Nanobody substitutions at a helical site on CzrA

A lysine projecting from a helix marked the site on CzrA, a putative HTH-type transcriptional repressor from Lactobacillales. Beside it lay a hydrophobic patch of leucine and methionine side chains, with short strands nearby.

Target sequence: MYDEQVIEELAQFFKAVADASRLKLLLYLMKQEANVNELAEATGLTLSGVSQQLKLLKLMKLVKSSKQGKYVYYSLDDHHVKHIINDSLIHLSEGGSE

Starting nanobody: EVQLVESGGGLVQPGGSLTLSCAASGSTSNIALMAWYRQAPGKKRELVAGIVVEGITRYMDSVKGRFTISRDNAKNSVYLQMNSLRAEDTAVYYCAADLGPTDPYDREIIYWGQGTLVTVSS

Co-folded model of the target and the binder:
Amino acid sequence: MYDEQVIEELAQFFKAVADASRLKLLLYLMKQEANVNELAEATGLTLSGVSQQLKLLKLMKLVKSSKQGKYVYYSLDDHHVKHIINDSLIHLSEGGSE
Amino acid sequence: EVQLVESGGGLVQPGGSLTLSCAASGSTSNIALMAWYRQAPGKKRELVAGIVVEGITRYMDSVKGRFTISRDNAKNSVYLQMNSLRAEDTAVYYCAADLGPTDPYDREIIYWGQGTLVTVSS
């Protein structure tokens, strides 16, 4: 059995992923990196909303940022986030066929 | 503009507890993240714990299970309950408020308090 600290940390991780607005951002970033304006346009979220959600995603190390020219671009922090989301989508579409 | 006032620091023996408080005032409606940082002599300032409006939290590894961050959104205040304190927790603790940027450069705007000293000494 994992200790309570690991269990709580994992719960906070899933809370960070389990939001429609954040999932829209993560799904877009799985395909390509983007700045705040591009993310707002692609997701239909407000600029302020995207910025606030990215702060949380960065805090939880789900996304990272880099400056490219005058803009800051975001990307997924690692492949584990991509795999969790993809496996979840596969699970939902399979209905337990395995 | 946001002003942050910390309180609750002091001298405590190892194994003891302290509660730090931080009250934000001014233009607080856009604060997305509130956090506690600390800086020990000769070391870089480091994130201790952070909390967003929704209540999602993150802690540095060395304080997990000992420290608890909480937020009162109505009072625009954040608290750090520090239990089982150790000598290595000795530092100046800073409250921070991170606003969501509204321009395409996504520049971070972070307001800092003046800091409150926590000393853990036997």

All structures and effects described here were computed, and none was measured experimentally. Numbering runs sequentially along each chain and follows no antibody scheme.

In the starting model, that lysine, target Lys55, formed salt bridges with Asp98 and Glu108 of the binder's CDR3. CDR1 and CDR2 covered target Leu56, Leu59 and Met60. Each candidate carried binder substitutions made on the incumbent, the best design up to that point, and was compared with it.

1. Val52 to Pro in CDR2, with Asp98 to Ser in CDR3, ranked far lower. The valine had rested on target Leu56 and the aspartate had paired with target Lys55, but the candidate could not be placed reliably. Proline may have distorted the loop, and serine cannot form a salt bridge, so either could have been responsible.

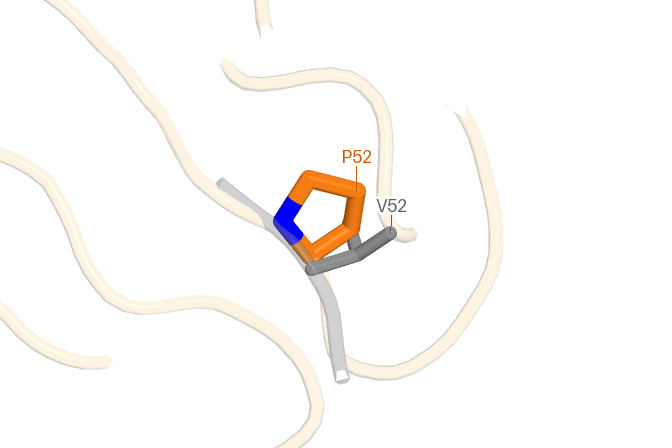
Binder Val52 to Pro, with the old binder laid onto the new pose, the old side chain gray and the new orange; target residues, blue in other close-ups, are too distant to be drawn. In every panel, a dashed line is a polar contact in that particular model; a bond that most other predictions lack is treated as absent in the text.

2. Glu54 to Thr in CDR2 and Pro104 to Tyr in CDR3 decreased predicted affinity. The glutamate had formed a salt bridge with target Arg22, while the proline lay against target Asn37 and Tyr71. No trustworthy pose emerged, leaving the lost charge and the added bulk as possible causes.

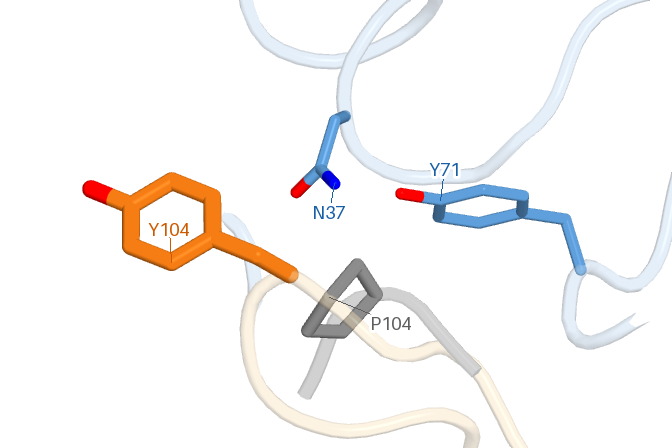
Binder Pro104 to Tyr, with target Asn37 and Tyr71.

3. Tyr105 to Glu in CDR3 left the ranking about level and was not kept. The tyrosine had leaned on target Lys70, and the glutamate reached both Lys70 and Tyr71, though without a salt bridge. Binder Asp106 meanwhile lost its packing against target Tyr74, perhaps offsetting any gain.

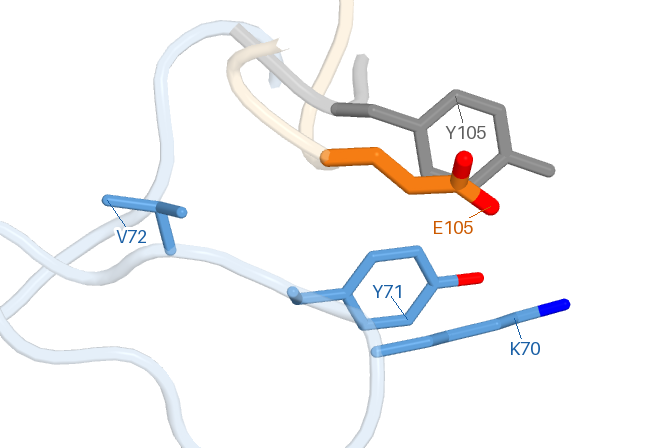
Binder Tyr105 to Glu, with target Lys70, Tyr71 and Val72.

4. With Pro104 to Asp and Asp106 to Gly, both in CDR3, predicted affinity was essentially unchanged. The new aspartate kept proline's neighbours and added hydrogen bonds to target Asn37 and the Val72 backbone. The glycine surrendered a hydrogen bond to target Tyr74 and close packing on Val36, Val72 and Tyr74. Gains and losses may have cancelled, and the starting design remained the incumbent.

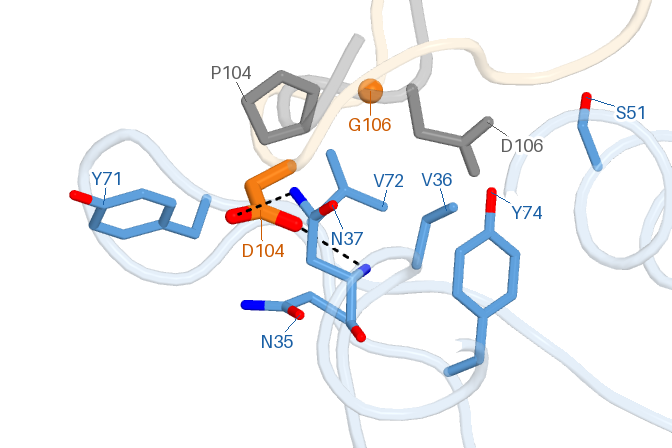
Binder Pro104 to Asp and Asp106 to Gly, with target residues including Val36, Asn37, Val72 and Tyr74.

5. Val52 to His in CDR2 increased predicted affinity and was carried forward. Histidine retained valine's contact with target Leu56 and added a hydrogen bond to the backbone of target Gln52. Nearby, binder Glu54 gained a hydrogen bond to target Gln53, and binder Ile56 reached target Ala16. A ring that can both pack and hydrogen-bond appeared to suit this border between hydrophobic and polar surface.

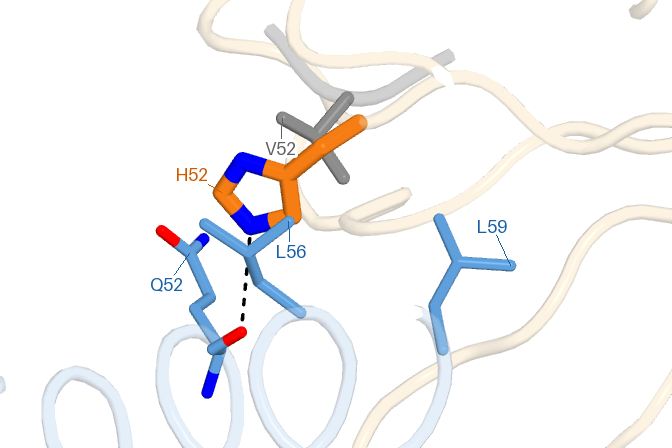
Binder Val52 to His, with target Gln52, Leu56 and Leu59.

6. Leu33 to Val in CDR1, with Asp106 to Gly in CDR3, ranked higher, and both entered the incumbent. Leucine had contacted target Leu59, whereas valine met Lys55 as well, as did neighbouring binder Ala32. Glycine gave up the hydrogen bond to target Tyr74, but binder Tyr105 gained a main-chain hydrogen bond with target Val72. A more flexible loop may have settled against the strand, although neither substitution was tested alone.

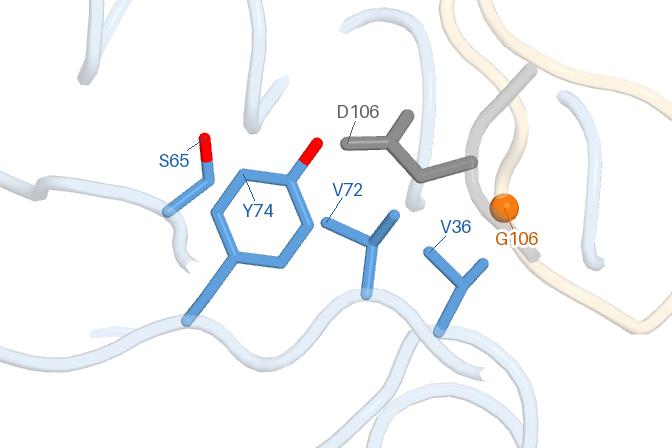
Binder Asp106 to Gly, with target Val36, Ser65, Val72 and Tyr74.

7. Gly50 to Trp in CDR2 and Tyr105 to Met in CDR3 ranked lower. Where glycine had only grazed target Leu59, tryptophan covered Leu56, Leu59 and Met60, but binder Arg58 lost its hold on Leu59. Methionine lacked tyrosine's packing on target Lys70 and Tyr71 and its main-chain bond to Val72. The added hydrophobic contact apparently did not make up for these losses.

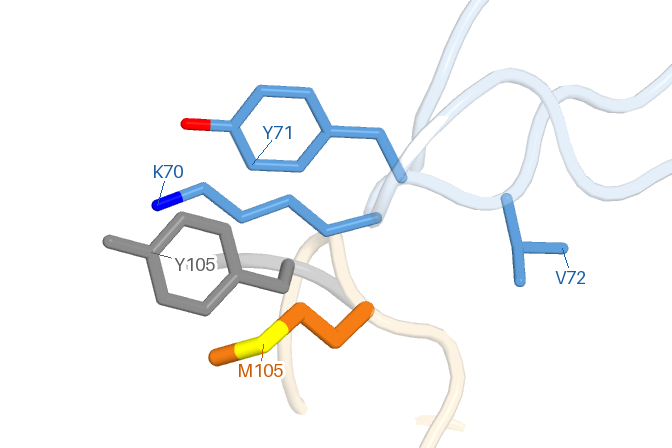
Binder Tyr105 to Met, with target Lys70, Tyr71 and Val72.

8. Val33 to Ser in CDR1 and Thr102 to Val in CDR3 decreased predicted affinity sharply. Binder Val33 had sat against target Lys55 and Leu59, and serine found no lasting contact. Position 102 stayed marginal, brushing target Leu47 before and Ser51 after. Lost nonpolar packing at 33 seemed the likelier cause, though the pair could not establish that.

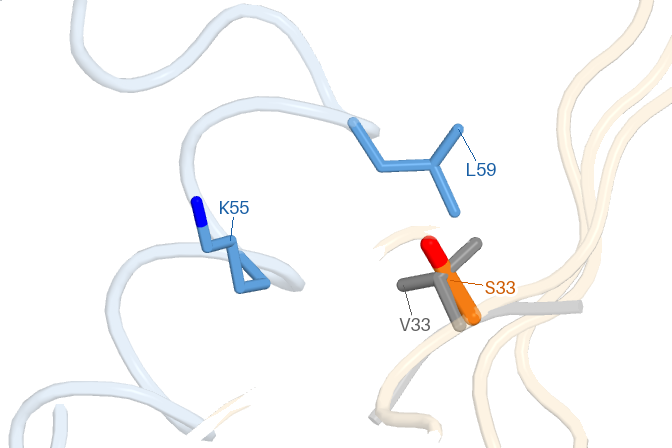
Binder Val33 to Ser, with target Lys55 and Leu59.

9. The candidate with Arg58 to Trp in CDR2 and Glu108 to Tyr in CDR3 ranked far lower. Arginine had lain across target Leu59, Met60 and Lys61, bonding to the Leu59 backbone. Glutamate had formed salt bridges with target Lys55 and Lys58 and a hydrogen bond with Ser65. The new pose was too uncertain to interpret, but neutral aromatics would be unlikely to reproduce that network.

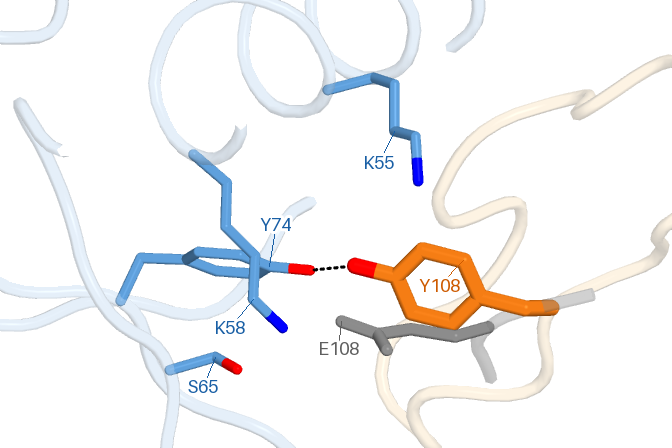
Binder Glu108 to Tyr, with target Lys55, Lys58, Ser65 and Tyr74.

10. After Asn30 to Asp in CDR1 and Tyr105 to Phe in CDR3, predicted affinity decreased. Position 30 remained peripheral, shifting from target Ser48 toward Gln52, and phenylalanine preserved tyrosine's contacts with target Lys70, Tyr71 and Val72. Binder Glu108 lost its hydrogen bond to target Ser65, but the contacts otherwise offered little explanation.

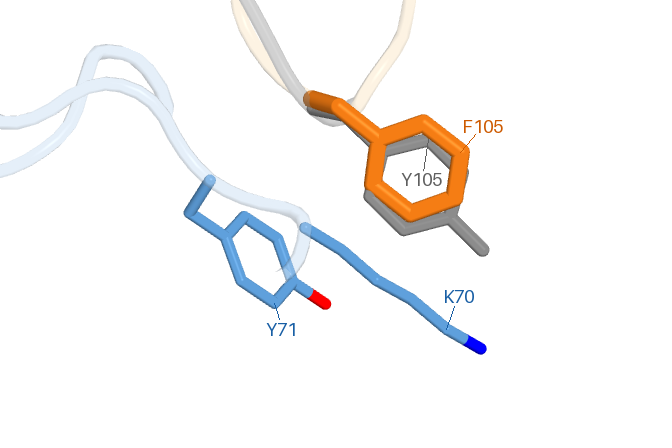
Binder Tyr105 to Phe, with target Lys70 and Tyr71.

11. Asn30 to His, paired with Tyr105 to Trp, ranked lower. Histidine, like asparagine, only skimmed the target near Ser48. Tryptophan still lay against target Lys70 and Tyr71 but lost the main-chain bond to Val72, suggesting that the larger ring shifted the loop away from the strand.

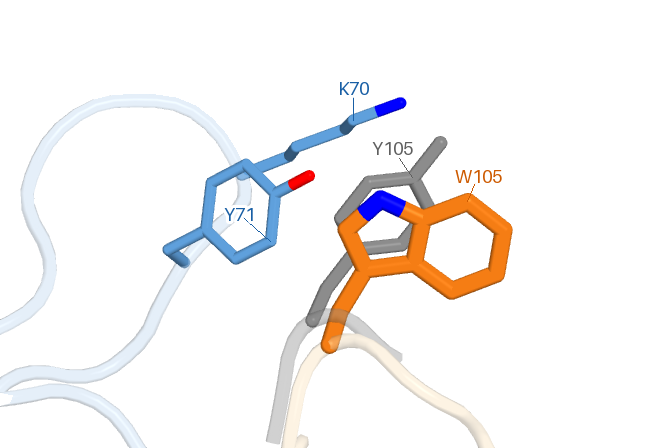
Binder Tyr105 to Trp, with target Lys70 and Tyr71.

12. Asn30 to His, paired with Gly100 to Ala in CDR3, increased predicted affinity, and both were kept. Glycine had scarcely reached the helix, whereas alanine fitted against target Ser51 and Gln52; histidine stayed at the margin. Binder Glu54 and Glu108 gained packing on target Leu56 and Val72 respectively, while binder Ala32 left target Gln52 and binder Pro104 lost a backbone bond to target Asn37. A methyl group filling a small gap was a plausible explanation, but alanine was never tested alone.

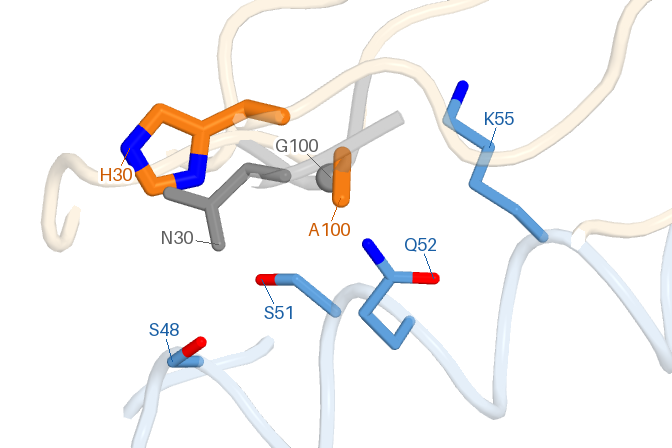
Binder Gly100 to Ala and Asn30 to His, with target Ser48, Ser51, Gln52 and Lys55.

13. Ile56 to Asp in CDR2 and Ala100 to Tyr in CDR3 ranked lower. Isoleucine had nestled among target Lys15, Ala16, Leu56 and Met60, of which aspartate kept only Leu56, and binder Thr57 lost its backbone bond to target Gln12. Tyrosine retained alanine's contacts and extended to target Ser48. A carboxylate in a largely nonpolar pocket therefore looked the more probable liability.

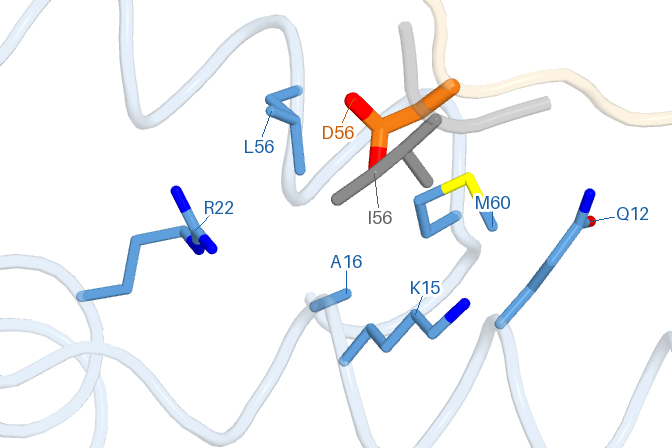
Binder Ile56 to Asp, with target Gln12, Lys15, Ala16, Arg22, Leu56 and Met60.

14. His52 to Phe with Tyr105 to Arg brought a large decrease in predicted affinity. Phenylalanine contacted target Gln52 and Leu56, but its ring could not supply histidine's hydrogen bond. Arginine stayed on target Lys70 and Tyr71 without the main-chain bond to Val72. Binder Glu54 also lost target Gln53 and Leu56, and binder Glu108 its salt bridge to target Lys55, so the disruption appeared to spread through both loops.

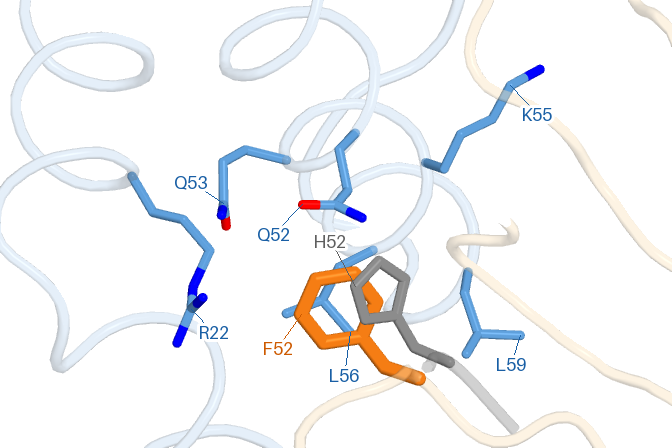
Binder His52 to Phe, with target residues including Gln52, Gln53 and Leu56.

15. Arg58 to Thr in CDR2, on its own, ranked lower. Threonine still touched target Leu59 but lost the hydrogen bond to its backbone and the packing on Met60 and Lys61. Arginine's reach seemed to be worth more than relief from the like charge of target Lys61.

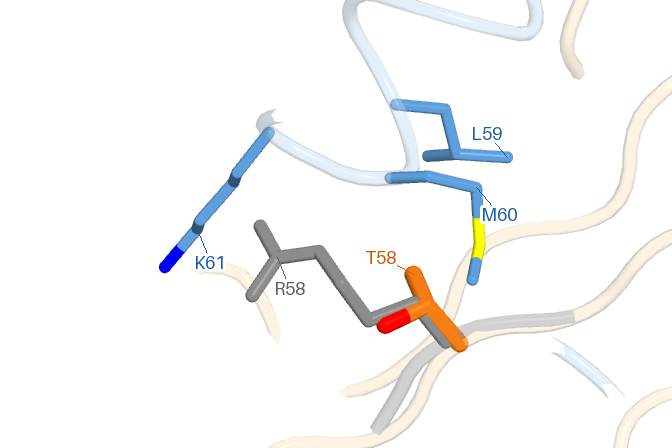
Binder Arg58 to Thr, with target Leu59, Met60 and Lys61.

16. Ile31 to His in CDR1 decreased predicted affinity. Isoleucine had made only glancing contact with target Gln52, and histidine made none consistently, which hardly explained the result. The effect may have been indirect, since binder Glu54 and Glu108 lost their packing on target Leu56 and Val72 respectively.

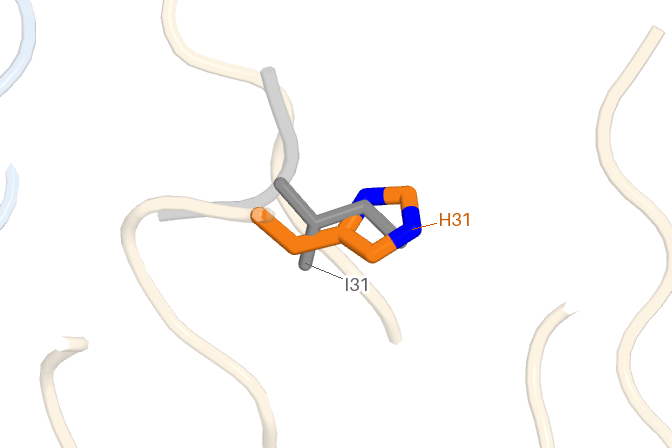
Binder Ile31 to His, with no target residue near enough to be drawn.

Candidate 12 was the best of the series and ranked far higher than the start. It carried Asn30 to His, Leu33 to Val, Val52 to His, Gly100 to Ala and Asp106 to Gly.

Final nanobody: EVQLVESGGGLVQPGGSLTLSCAASGSTSHIAVMAWYRQAPGKKRELVAGIHVEGITRYMDSVKGRFTISRDNAKNSVYLQMNSLRAEDTAVYYCAADLAPTDPYGREIIYWGQGTLVTVSS

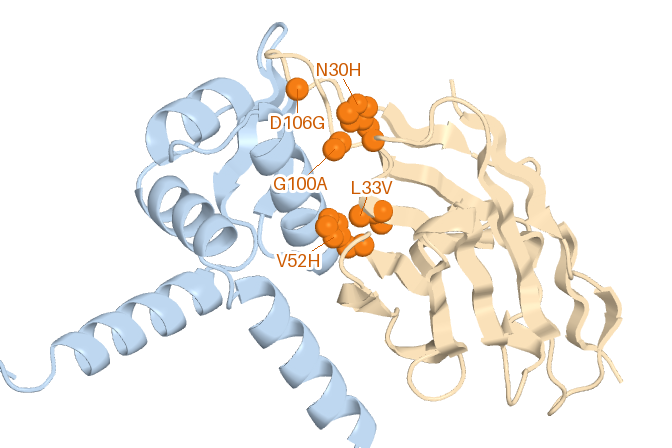
The whole final complex, with the target pale blue, the binder pale orange and the side chains that differ from the start as orange spheres.

The predictions favored a binder that covered target Leu56, Leu59 and Met60 with moderately sized nonpolar side chains, Val33 and Ile56, and edged that patch with residues able both to pack and to hydrogen-bond. The clearest evidence came from single substitutions in the binder, which preferred histidine over valine at 52, arginine over threonine at 58 and, despite little direct contact, isoleucine over histidine at 31.

Around this core, the favored design kept acidic side chains opposite the target's basic ones, with binder Asp98 and Glu108 at target Lys55 and binder Glu54 at target Arg22. Its CDR3 had a small alanine at 100 against the helix, glycine at 106, and tyrosine at 105 with its backbone bonded to target Val72. These preferences rested on paired substitutions and were less certain; glutamate had been tolerated at 105 before that backbone bond appeared.

With the same caution, the predictions argued against removing those acidic partners, placing small polar or charged residues at binder 33 or 56, or putting proline or phenylalanine at 52. Extra bulk offered no shortcut, since every candidate that introduced tryptophan or tyrosine ranked lower, even when the new ring touched more of the target.